Biochemist: The target is the co-chaperonin GroES: MALNIKPLADRVLIEPQPAETKTASGLFIPDTAKEKPQKGTVVAVGNGTKDHNMTVQVGDTVLYGKYAGTELKLEGKDYLIMREDDILAIV

The starting nanobody, numbered sequentially along its chain, is: QVQLQESGGGLVQAGGSLRLSCAASGSISHHYLWTWYRQAPGKQREWVATMNARGGTVYASSVEGRFTLSRDNAKNTVYLQMNSLKPEDTAVYYCNLREDRDSYWGQGTQVTVSS

The predicted pose of the binder on its target:
Amino acid sequence: MALNIKPLADRVLIEPQPAETKTASGLFIPDTAKEKPQKGTVVAVGNGTKDHNMTVQVGDTVLYGKYAGTELKLEGKDYLIMREDDILAIV
Amino acid sequence: QVQLQESGGGLVQAGGSLRLSCAASGSISHHYLWTWYRQAPGKQREWVATMNARGGTVYASSVEGRFTLSRDNAKNTVYLQMNSLKPEDTAVYYCNLREDRDSYWGQGTQVTVSS
């Protein structure tokens, strides 16, 4: 269900997934993999701009950089708002 | 409209190498994510690696250090070089291109790694 917020332009609203503390093998990702991507779910997508059609969709699970976006709290829950260009992958 | 064609799969012994190709026909935009996924029988699709239009790459931890993405811009083709293959890499590998709200998939190419 959509939140009562619509990102402007090329922005997307992300619900962060709690950081994974294990790899597929059940081990922690080594500290030498600094700046590991974070995972989250797209919950709202802007309309884009004249020069930027949006590629992600609501419901996509995405990876983004650790420092990407701006934190915001809506109805007691934490979200991130970022430009689509900060998204690294759709998983 | 874009069509994707994967190739380069096959049977290989553990420790071996394969290079997968994914060729795009038609025009592609300047904003895309070009992704390899894989799916073993009875399992969920697993994300493997993604390249963006600017050449940035990101890899799943299970393949990092062994698999490398590269792109030939003149041929509109992305390559997945797979080294040090393990039996657990056995799967059908799918190429996906996401651009401008569209999602294009190839047919898949089988990779089988024997012990």

Structural biologist: Every structure and outcome here is a model's prediction of the interface, not a laboratory measurement.

Biochemist: The first mutant carries R98Y and D100F, both in the binder's CDR3. Is it predicted to bind worse than the start?

Structural biologist: The start has no reliable pose, so neither old residue has known partners. And yes, predicted binding is worse. The mutant also lacks a convincing placement, so contacts cannot explain the difference. We keep the start.

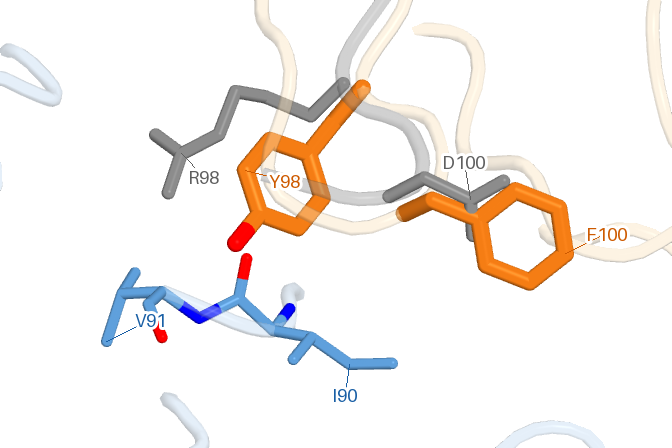
R98Y and D100F near target Ile90 and Val91, with the old binder superimposed on the new pose, old side chains gray, new ones orange and target residues blue. Each close-up shows one of several predicted models, with close polar atoms joined by dashes; the discussion ignores those that don't recur across predictions.

Biochemist: Tell me what D100N with R101G does to predicted affinity. These CDR3 residues have no assignable contacts either.

Structural biologist: It raises predicted affinity. Binder Asn100 hydrogen-bonds to and rests against target Asn53, and both new residues pair their backbones with target Met54. Removing two charges and adding a flexible glycine may let the loop settle there. This becomes the best design so far.

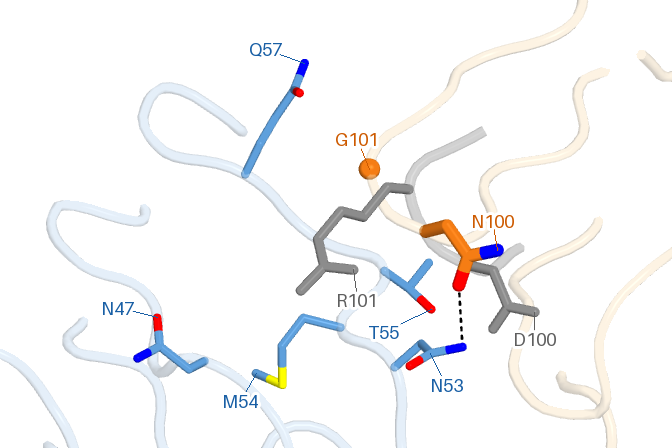
D100N and R101G beside target Asn53, Met54 and Thr55.

Biochemist: Would swapping that for a T50L, R98K, N100P mutant improve our hit? Binder Thr50, in CDR2, lies against target Ala89. Our Arg98 forms a salt bridge with target Asp60, bonds to the Thr55 backbone and touches Ile90, while our Asn100 holds target Asn53 and Met54.

Structural biologist: No, it is a large predicted setback, with no dependable pose. Proline lacks a backbone NH and lysine offers fewer hydrogen bonds than arginine; either could matter.

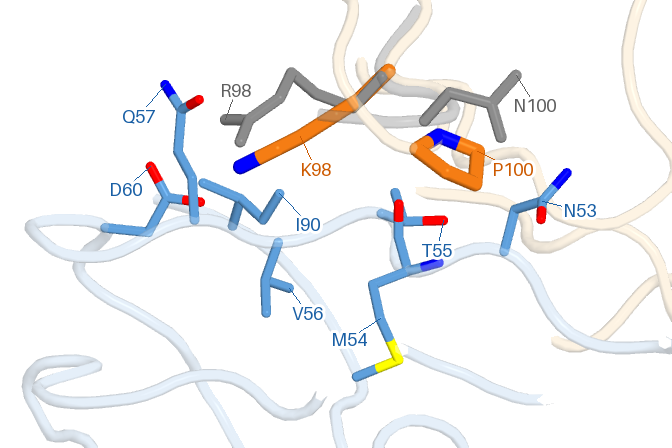
R98K and N100P, overlaid on the earlier pose, near target Asn53, Thr55 and Asp60.

Biochemist: Would you expect H31R, L33F and G101Q to help engagement? In CDR1, His31 contacts target Asp51, His52 and Thr55, and Leu33 meets target Thr55, Ala89 and Ile90. Our Gly101 has only its backbone pairing with target Met54.

Structural biologist: Yes, they should help, by the prediction. Arg31 bonds to target Asp51 and His52 and reaches Asp85 for a salt bridge. Phe33 covers more hydrophobic surface, adding target Val56, Ile87 and Leu88. Gln101 adds hydrogen bonds to target Met54, Val56 and Gln57, while our Asn100 trades its bond to target Asn53 for one to Thr55. Any of the three could contribute, and all carry forward.

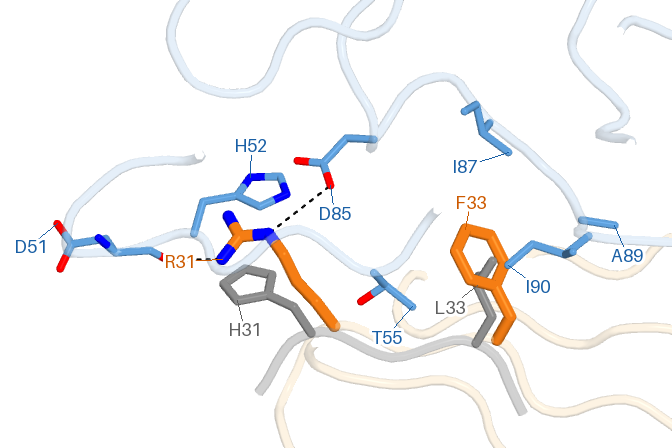
H31R and L33F with target Asp51, His52, Asp85, Ile87 and Ile90.

Biochemist: Evaluate R98Y with N100K. Our Arg98 still engages target Thr55, Asp60 and Ile90, and our Asn100 backbone bonds to Thr55.

Structural biologist: Predicted affinity falls sharply, and the placement becomes uncertain. Tyrosine cannot make the salt bridge to target Asp60, a plausible cause, though the lysine may share responsibility.

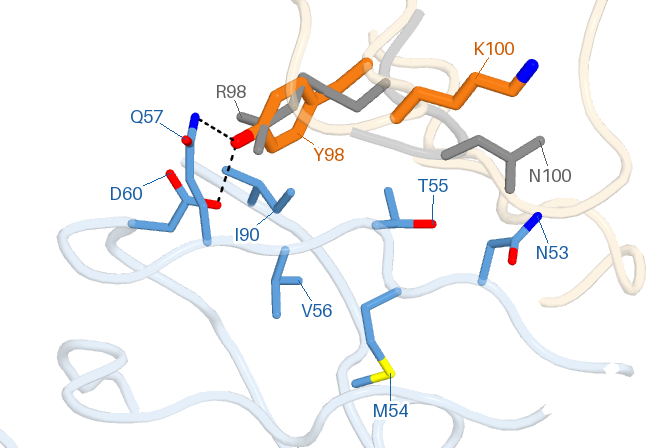
R98Y and N100K near target Asn53, Thr55, Asp60 and Ile90.

Biochemist: Is my colleague right that F33L with N100E is predicted to bind more poorly than the best design so far? Our Phe33 spans target Thr55, Val56 and Ile87 through Ile90; our Asn100 bonds to Thr55.

Structural biologist: Yes, predicted binding is much poorer. Leu33 touches only target Ile90. Glu100 bonds to target Asn53 instead of Thr55, and our Arg98 now leans on Thr55. The smaller leucine probably leaves the hydrophobic patch underfilled, but the added charge could also hurt.

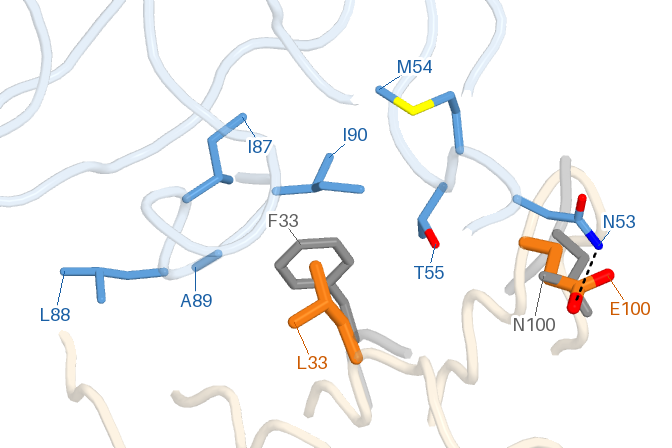
F33L and N100E with target Asn53, Thr55 and Ile87 through Ile90.

Biochemist: Is a T35S, E99Q mutant expected to bind worse? Thr35, in CDR1, only grazes target Ile90, and Glu99, in CDR3, only grazes target Thr55.

Structural biologist: No, it is predicted to bind better, and we keep both changes. Those contacts stay marginal, but binder Arg54 gains a salt bridge with target Asp85. The effect seems indirect; shedding a negative charge might suit this aspartate-bearing surface.

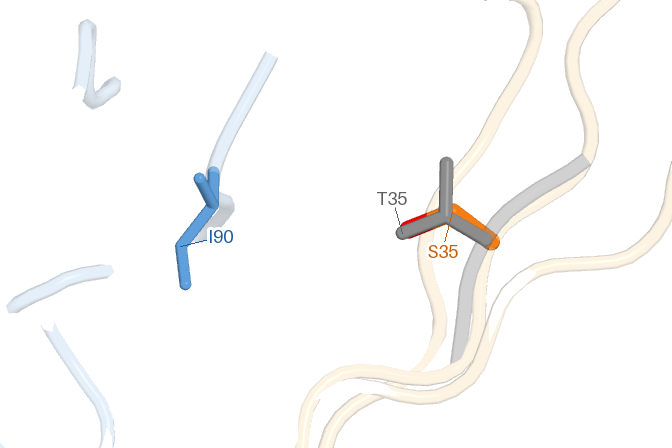
T35S beside target Ile90.

Biochemist: What do F33W and R98N do to computed affinity? Our Phe33 covers the target's hydrophobic patch, and our Arg98 engages target Thr55, Asp60 and Ile90.

Structural biologist: They lower it greatly in the prediction. Trp33 packs broadly and bonds to the target Ile87 backbone, and our Trp47 reaches target Ala89, but Asn98 keeps only Ile90. The salt bridges to target Asp60 and Asp85 disappear, as do our Gln101's bonds to the target Met54 and Val56 backbones. Packing apparently cannot compensate for those polar losses.

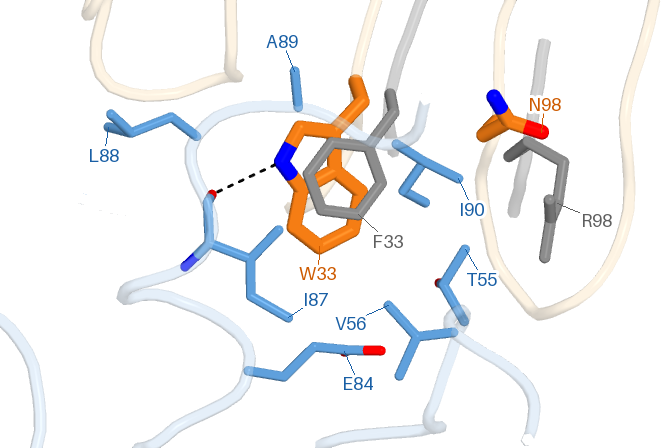
F33W and R98N with target Thr55, Glu84, Ile87 and Ile90.

Biochemist: Would moving to R31L with T50W improve our hit? Binder Arg31 holds target Asp51, His52 and Asp85, and binder Thr50 sits against target Ala89.

Structural biologist: No, the model shows a major setback and no trustworthy pose. Leucine cannot replace arginine's polar bonds, and tryptophan may be too bulky beside target Ala89.

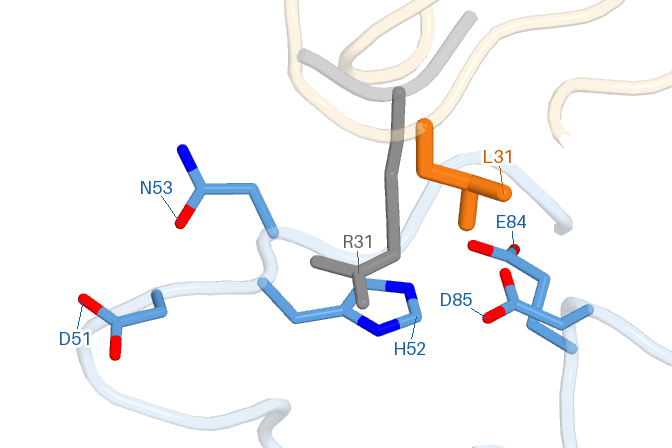
R31L near target Asp51, His52 and Asp85.

Biochemist: Should R31M, F33L and Q101I help engagement? Our Arg31 and Phe33 have the same partners as before, and our Gln101 hydrogen-bonds along target Met54 through Gln57.

Structural biologist: No, they should hinder it severely; the prediction yields no reliable arrangement. Two hydrogen-bonding side chains and an aromatic ring go at once, so I cannot apportion the loss.

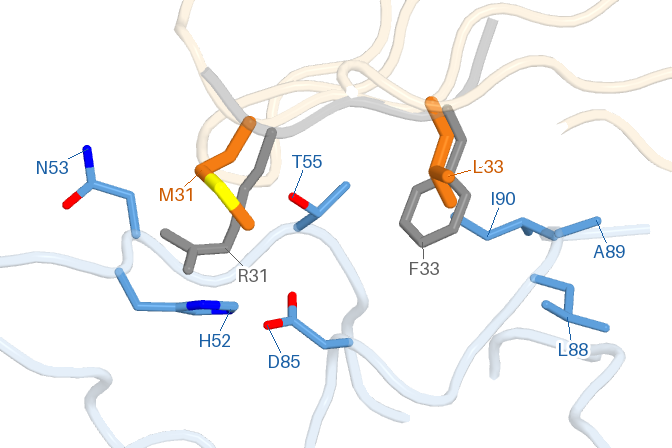
R31M and F33L near target His52, Asp85, Leu88 and Ile90.

Biochemist: Assess N52F with Q101I. Our Asn52, in CDR2, brushes target Ile87 and Leu88; our Gln101 bonds along target Met54 through Gln57.

Structural biologist: Computed affinity drops steeply, again without a credible pose. Isoleucine's side chain cannot hydrogen-bond to the target backbone, and phenylalanine may crowd the neighboring strand.

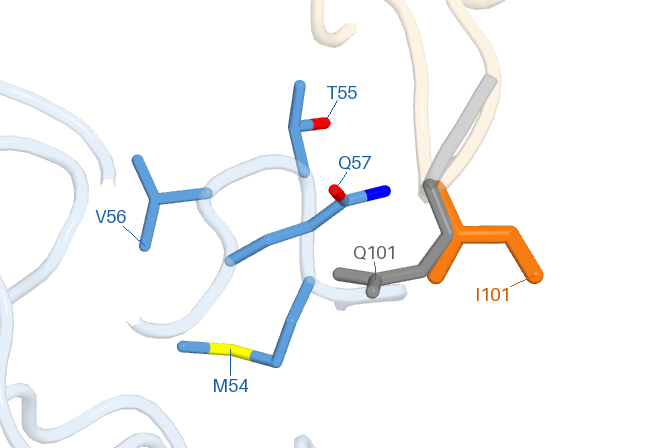
Q101I, overlaid on the earlier pose, beside target Met54 through Gln57.

Biochemist: My colleague thinks a mutant with F33P, N100S and Q101S will have poorer predicted binding. It replaces our ring on the hydrophobic patch and both CDR3 residues bonding around target Thr55. Your opinion?

Structural biologist: The prediction agrees, by a wide margin, and gives no firm placement. Proline could distort CDR1 and covers little surface, while serine probably lacks glutamine's reach.

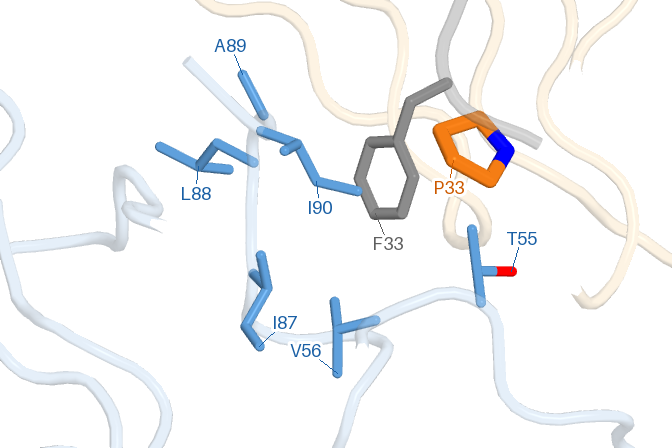
F33P near target Thr55, Val56 and Ile87 through Ile90.

Biochemist: Is R31K with N100M predicted to bind worse? Our Arg31 bonds to target Asp51, His52 and Asp85, and our Asn100 to target Thr55.

Structural biologist: Yes, worse in the model. Lys31 keeps the Asp85 salt bridge and His52 packing but loses the hydrogen bonds to Asp51 and His52. Met100 rests on target Asn53 without the Thr55 bond. Our Gln101 loses its backbone pairing with target Met54, though our Trp47 gains Ala89. Charge alone may not substitute for arginine's branched hydrogen-bonding tip.

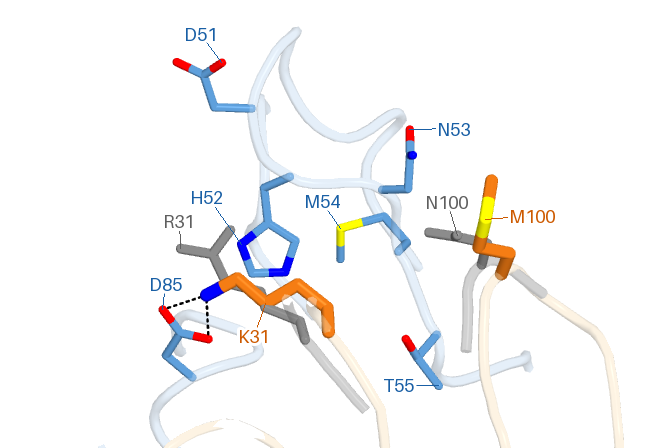
R31K and N100M with target Asp51, His52, Asn53 and Asp85.

Biochemist: Tell me how S35K and Q101R affect modelled affinity. Our Ser35 hardly meets target Ile90, while our Gln101 bonds along target Met54 through Gln57.

Structural biologist: They lower predicted affinity substantially. Arg101 keeps its backbone bonds to target Met54 and Gln57 but reaches to Gly46, abandoning Thr55 and Val56. Lys35 presses on target Ile90, whose backbone now bonds to our Thr50 instead of our Tyr37, and our Val58 slides from target Leu88 to Ala89. The longer side chains seem to shift the fit.

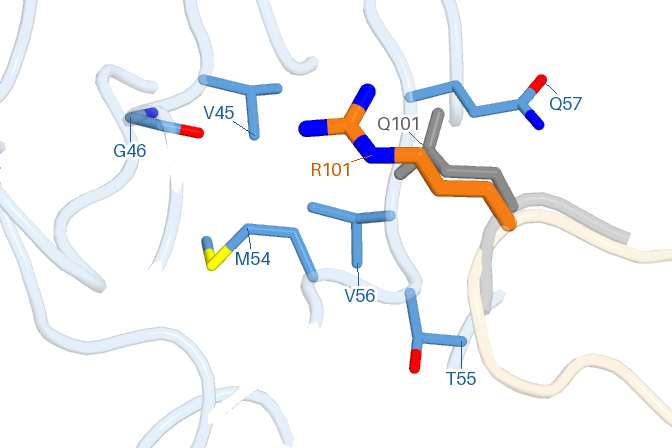
Q101R with target Gly46 and Met54 through Gln57.

Biochemist: Would adopting W34L, A53S and G56A improve our hit? Binder Trp34 in CDR1, and Ala53 and Gly56 in CDR2, make no consistent target contact.

Structural biologist: Yes, it is a predicted improvement, and becomes the best design so far. Only Ala56 reaches the target, just skimming Leu88. Contacts explain little here; the loops may simply hold their shape better.

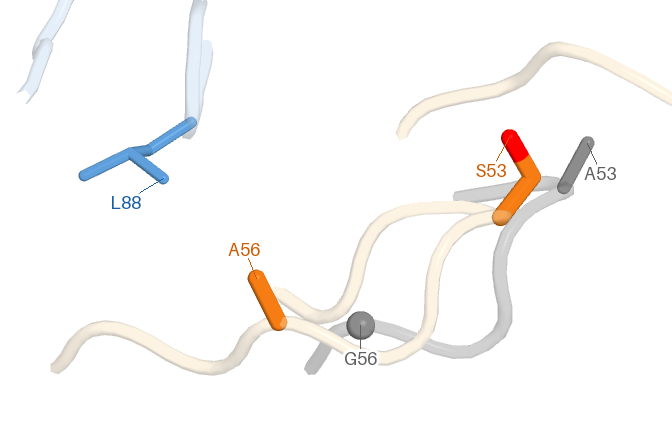
A53S and G56A near target Leu88.

Biochemist: Do you expect H30S, Q101G and S103D to help engagement? Our His30, in CDR1, grazes target Asp51, our Gln101 grips target Met54 through Gln57, and our Ser103, in CDR3, has no regular partner.

Structural biologist: No, the model suggests they hinder it. Ser30 and Asp103 make no lasting contact, and Gly101 keeps only a backbone bond to target Gln57, which our Arg98 now also touches. Losing glutamine's bonds is the likeliest cause, though it is not isolated.

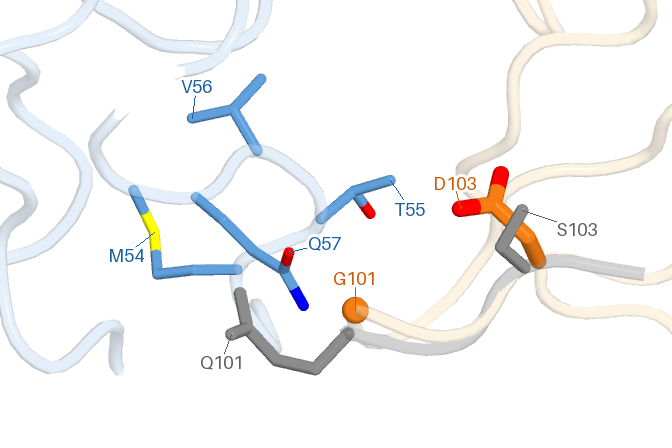
Q101G and S103D near target Met54 through Gln57.

Biochemist: Evaluate F33I, R54K and R98K. Our Phe33 covers the hydrophobic patch, our Arg54 in CDR2 bonds to target Asp85 and the Ile87 backbone, and our Arg98 to target Asp60 and the Thr55 backbone.

Structural biologist: Predicted affinity decreases greatly, with no settled pose. Both charges survive, but lysine may struggle to engage a carboxylate and a backbone together, and isoleucine offers less surface than the ring.

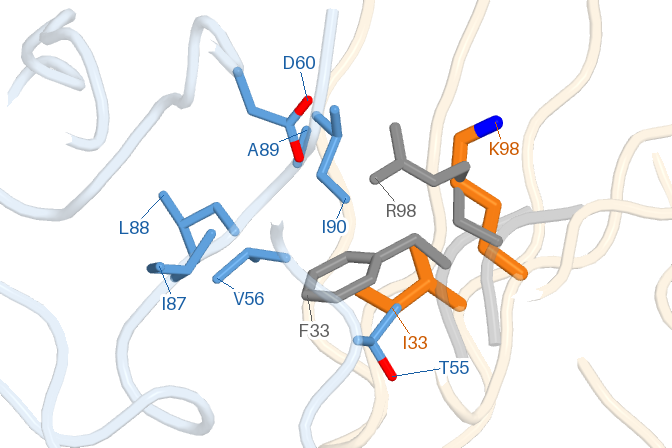
F33I and R98K near target Thr55, Asp60, Leu88 and Ile90.

Biochemist: Is my colleague right that T50V with N100E is predicted to bind more poorly? Our Thr50 rests on target Ala89, and our Asn100 backbone bonds to target Thr55.

Structural biologist: Yes, far more poorly as modelled. Yet both contacts persist, Glu100 adds packing on target Asn53, and our Gln101 gains contacts with target Gln57. The contacts do not explain this, although a negative charge near the target's aspartates could be unfavorable.

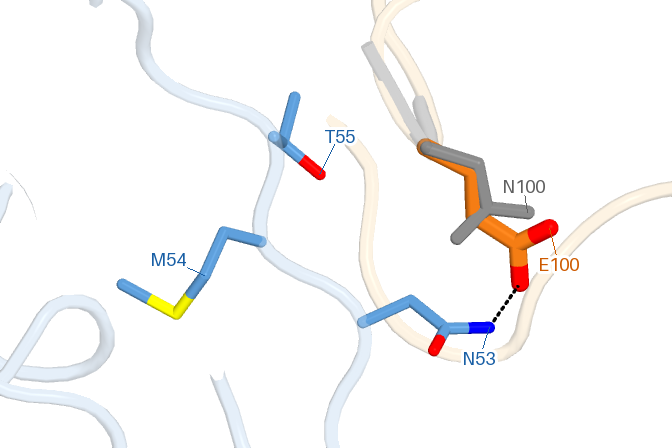
N100E beside target Asn53, Met54 and Thr55.

Biochemist: Will F33L, R98Y and Q101N make predicted binding worse? The old residues respectively meet the target's hydrophobic patch, its Asp60, Thr55 and Ile90, and its Met54 through Gln57.

Structural biologist: Yes, much worse in the prediction, with no reliable pose. The ring and a salt bridge go together, and asparagine may be too short to reproduce glutamine's bonds.

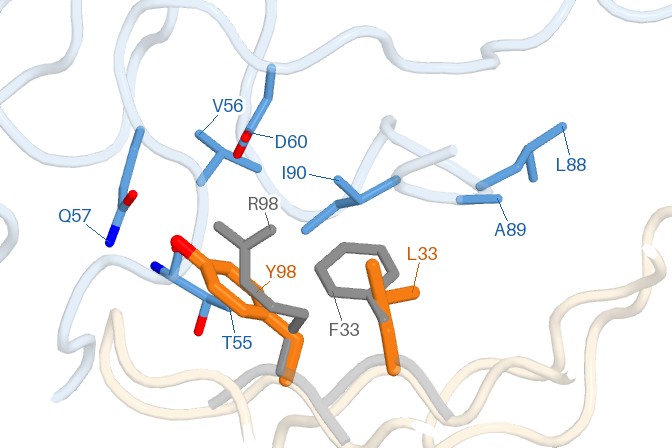
F33L and R98Y, overlaid on the earlier pose, near target Thr55, Asp60, Leu88 and Ile90.

Biochemist: Which design is best overall?

Structural biologist: The mutant that added W34L, A53S and G56A, which also carries H31R, L33F, T35S, E99Q, D100N and, by way of glycine, R101Q. It has a confidently modelled interface and far better predicted binding than the start: QVQLQESGGGLVQAGGSLRLSCAASGSISHRYFLSWYRQAPGKQREWVATMNSRGATVYASSVEGRFTLSRDNAKNTVYLQMNSLKPEDTAVYYCNLRQNQDSYWGQGTQVTVSS

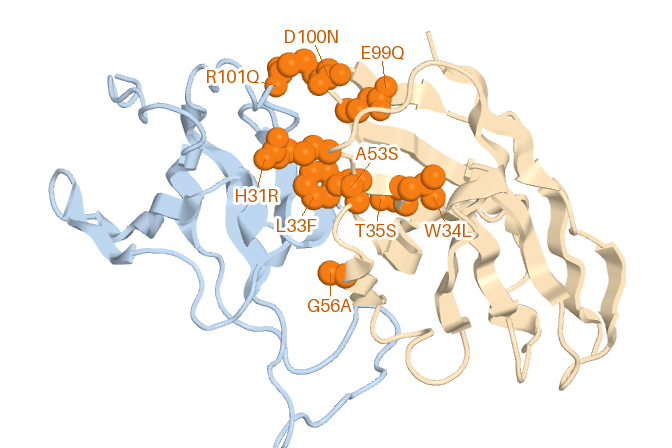
The whole final complex, with the target pale blue, the binder pale orange and side chains differing from the start as orange spheres.

Biochemist: So what does this target want from a binder?

Structural biologist: The predictions favor a hydrophobic center ringed by polar anchors. Binder Phe33 covers target Thr55 and Ile87 through Ile90. Our Thr50 and Val58 in CDR2, with framework Tyr37 and Trp47, extend the packing across target Leu63, Leu88, Ala89 and Val91, while our Tyr37 and Asn52 hydrogen-bond to the target backbone.

Arginines suit binder positions 31, 54 and 98, each combining a backbone hydrogen bond with a salt bridge: the first two to target Asp85, the third to Asp60. In CDR3, neutral amides are favored, with Asn100 and Gln101 bonding along target Met54 through Gln57.

The predictions argue against shrinking Phe33, replacing those arginines even with lysine, enlarging position 50, putting charge or proline at 100, or giving up Gln101. Every mutant carried several changes, so these preferences are inferences from combinations.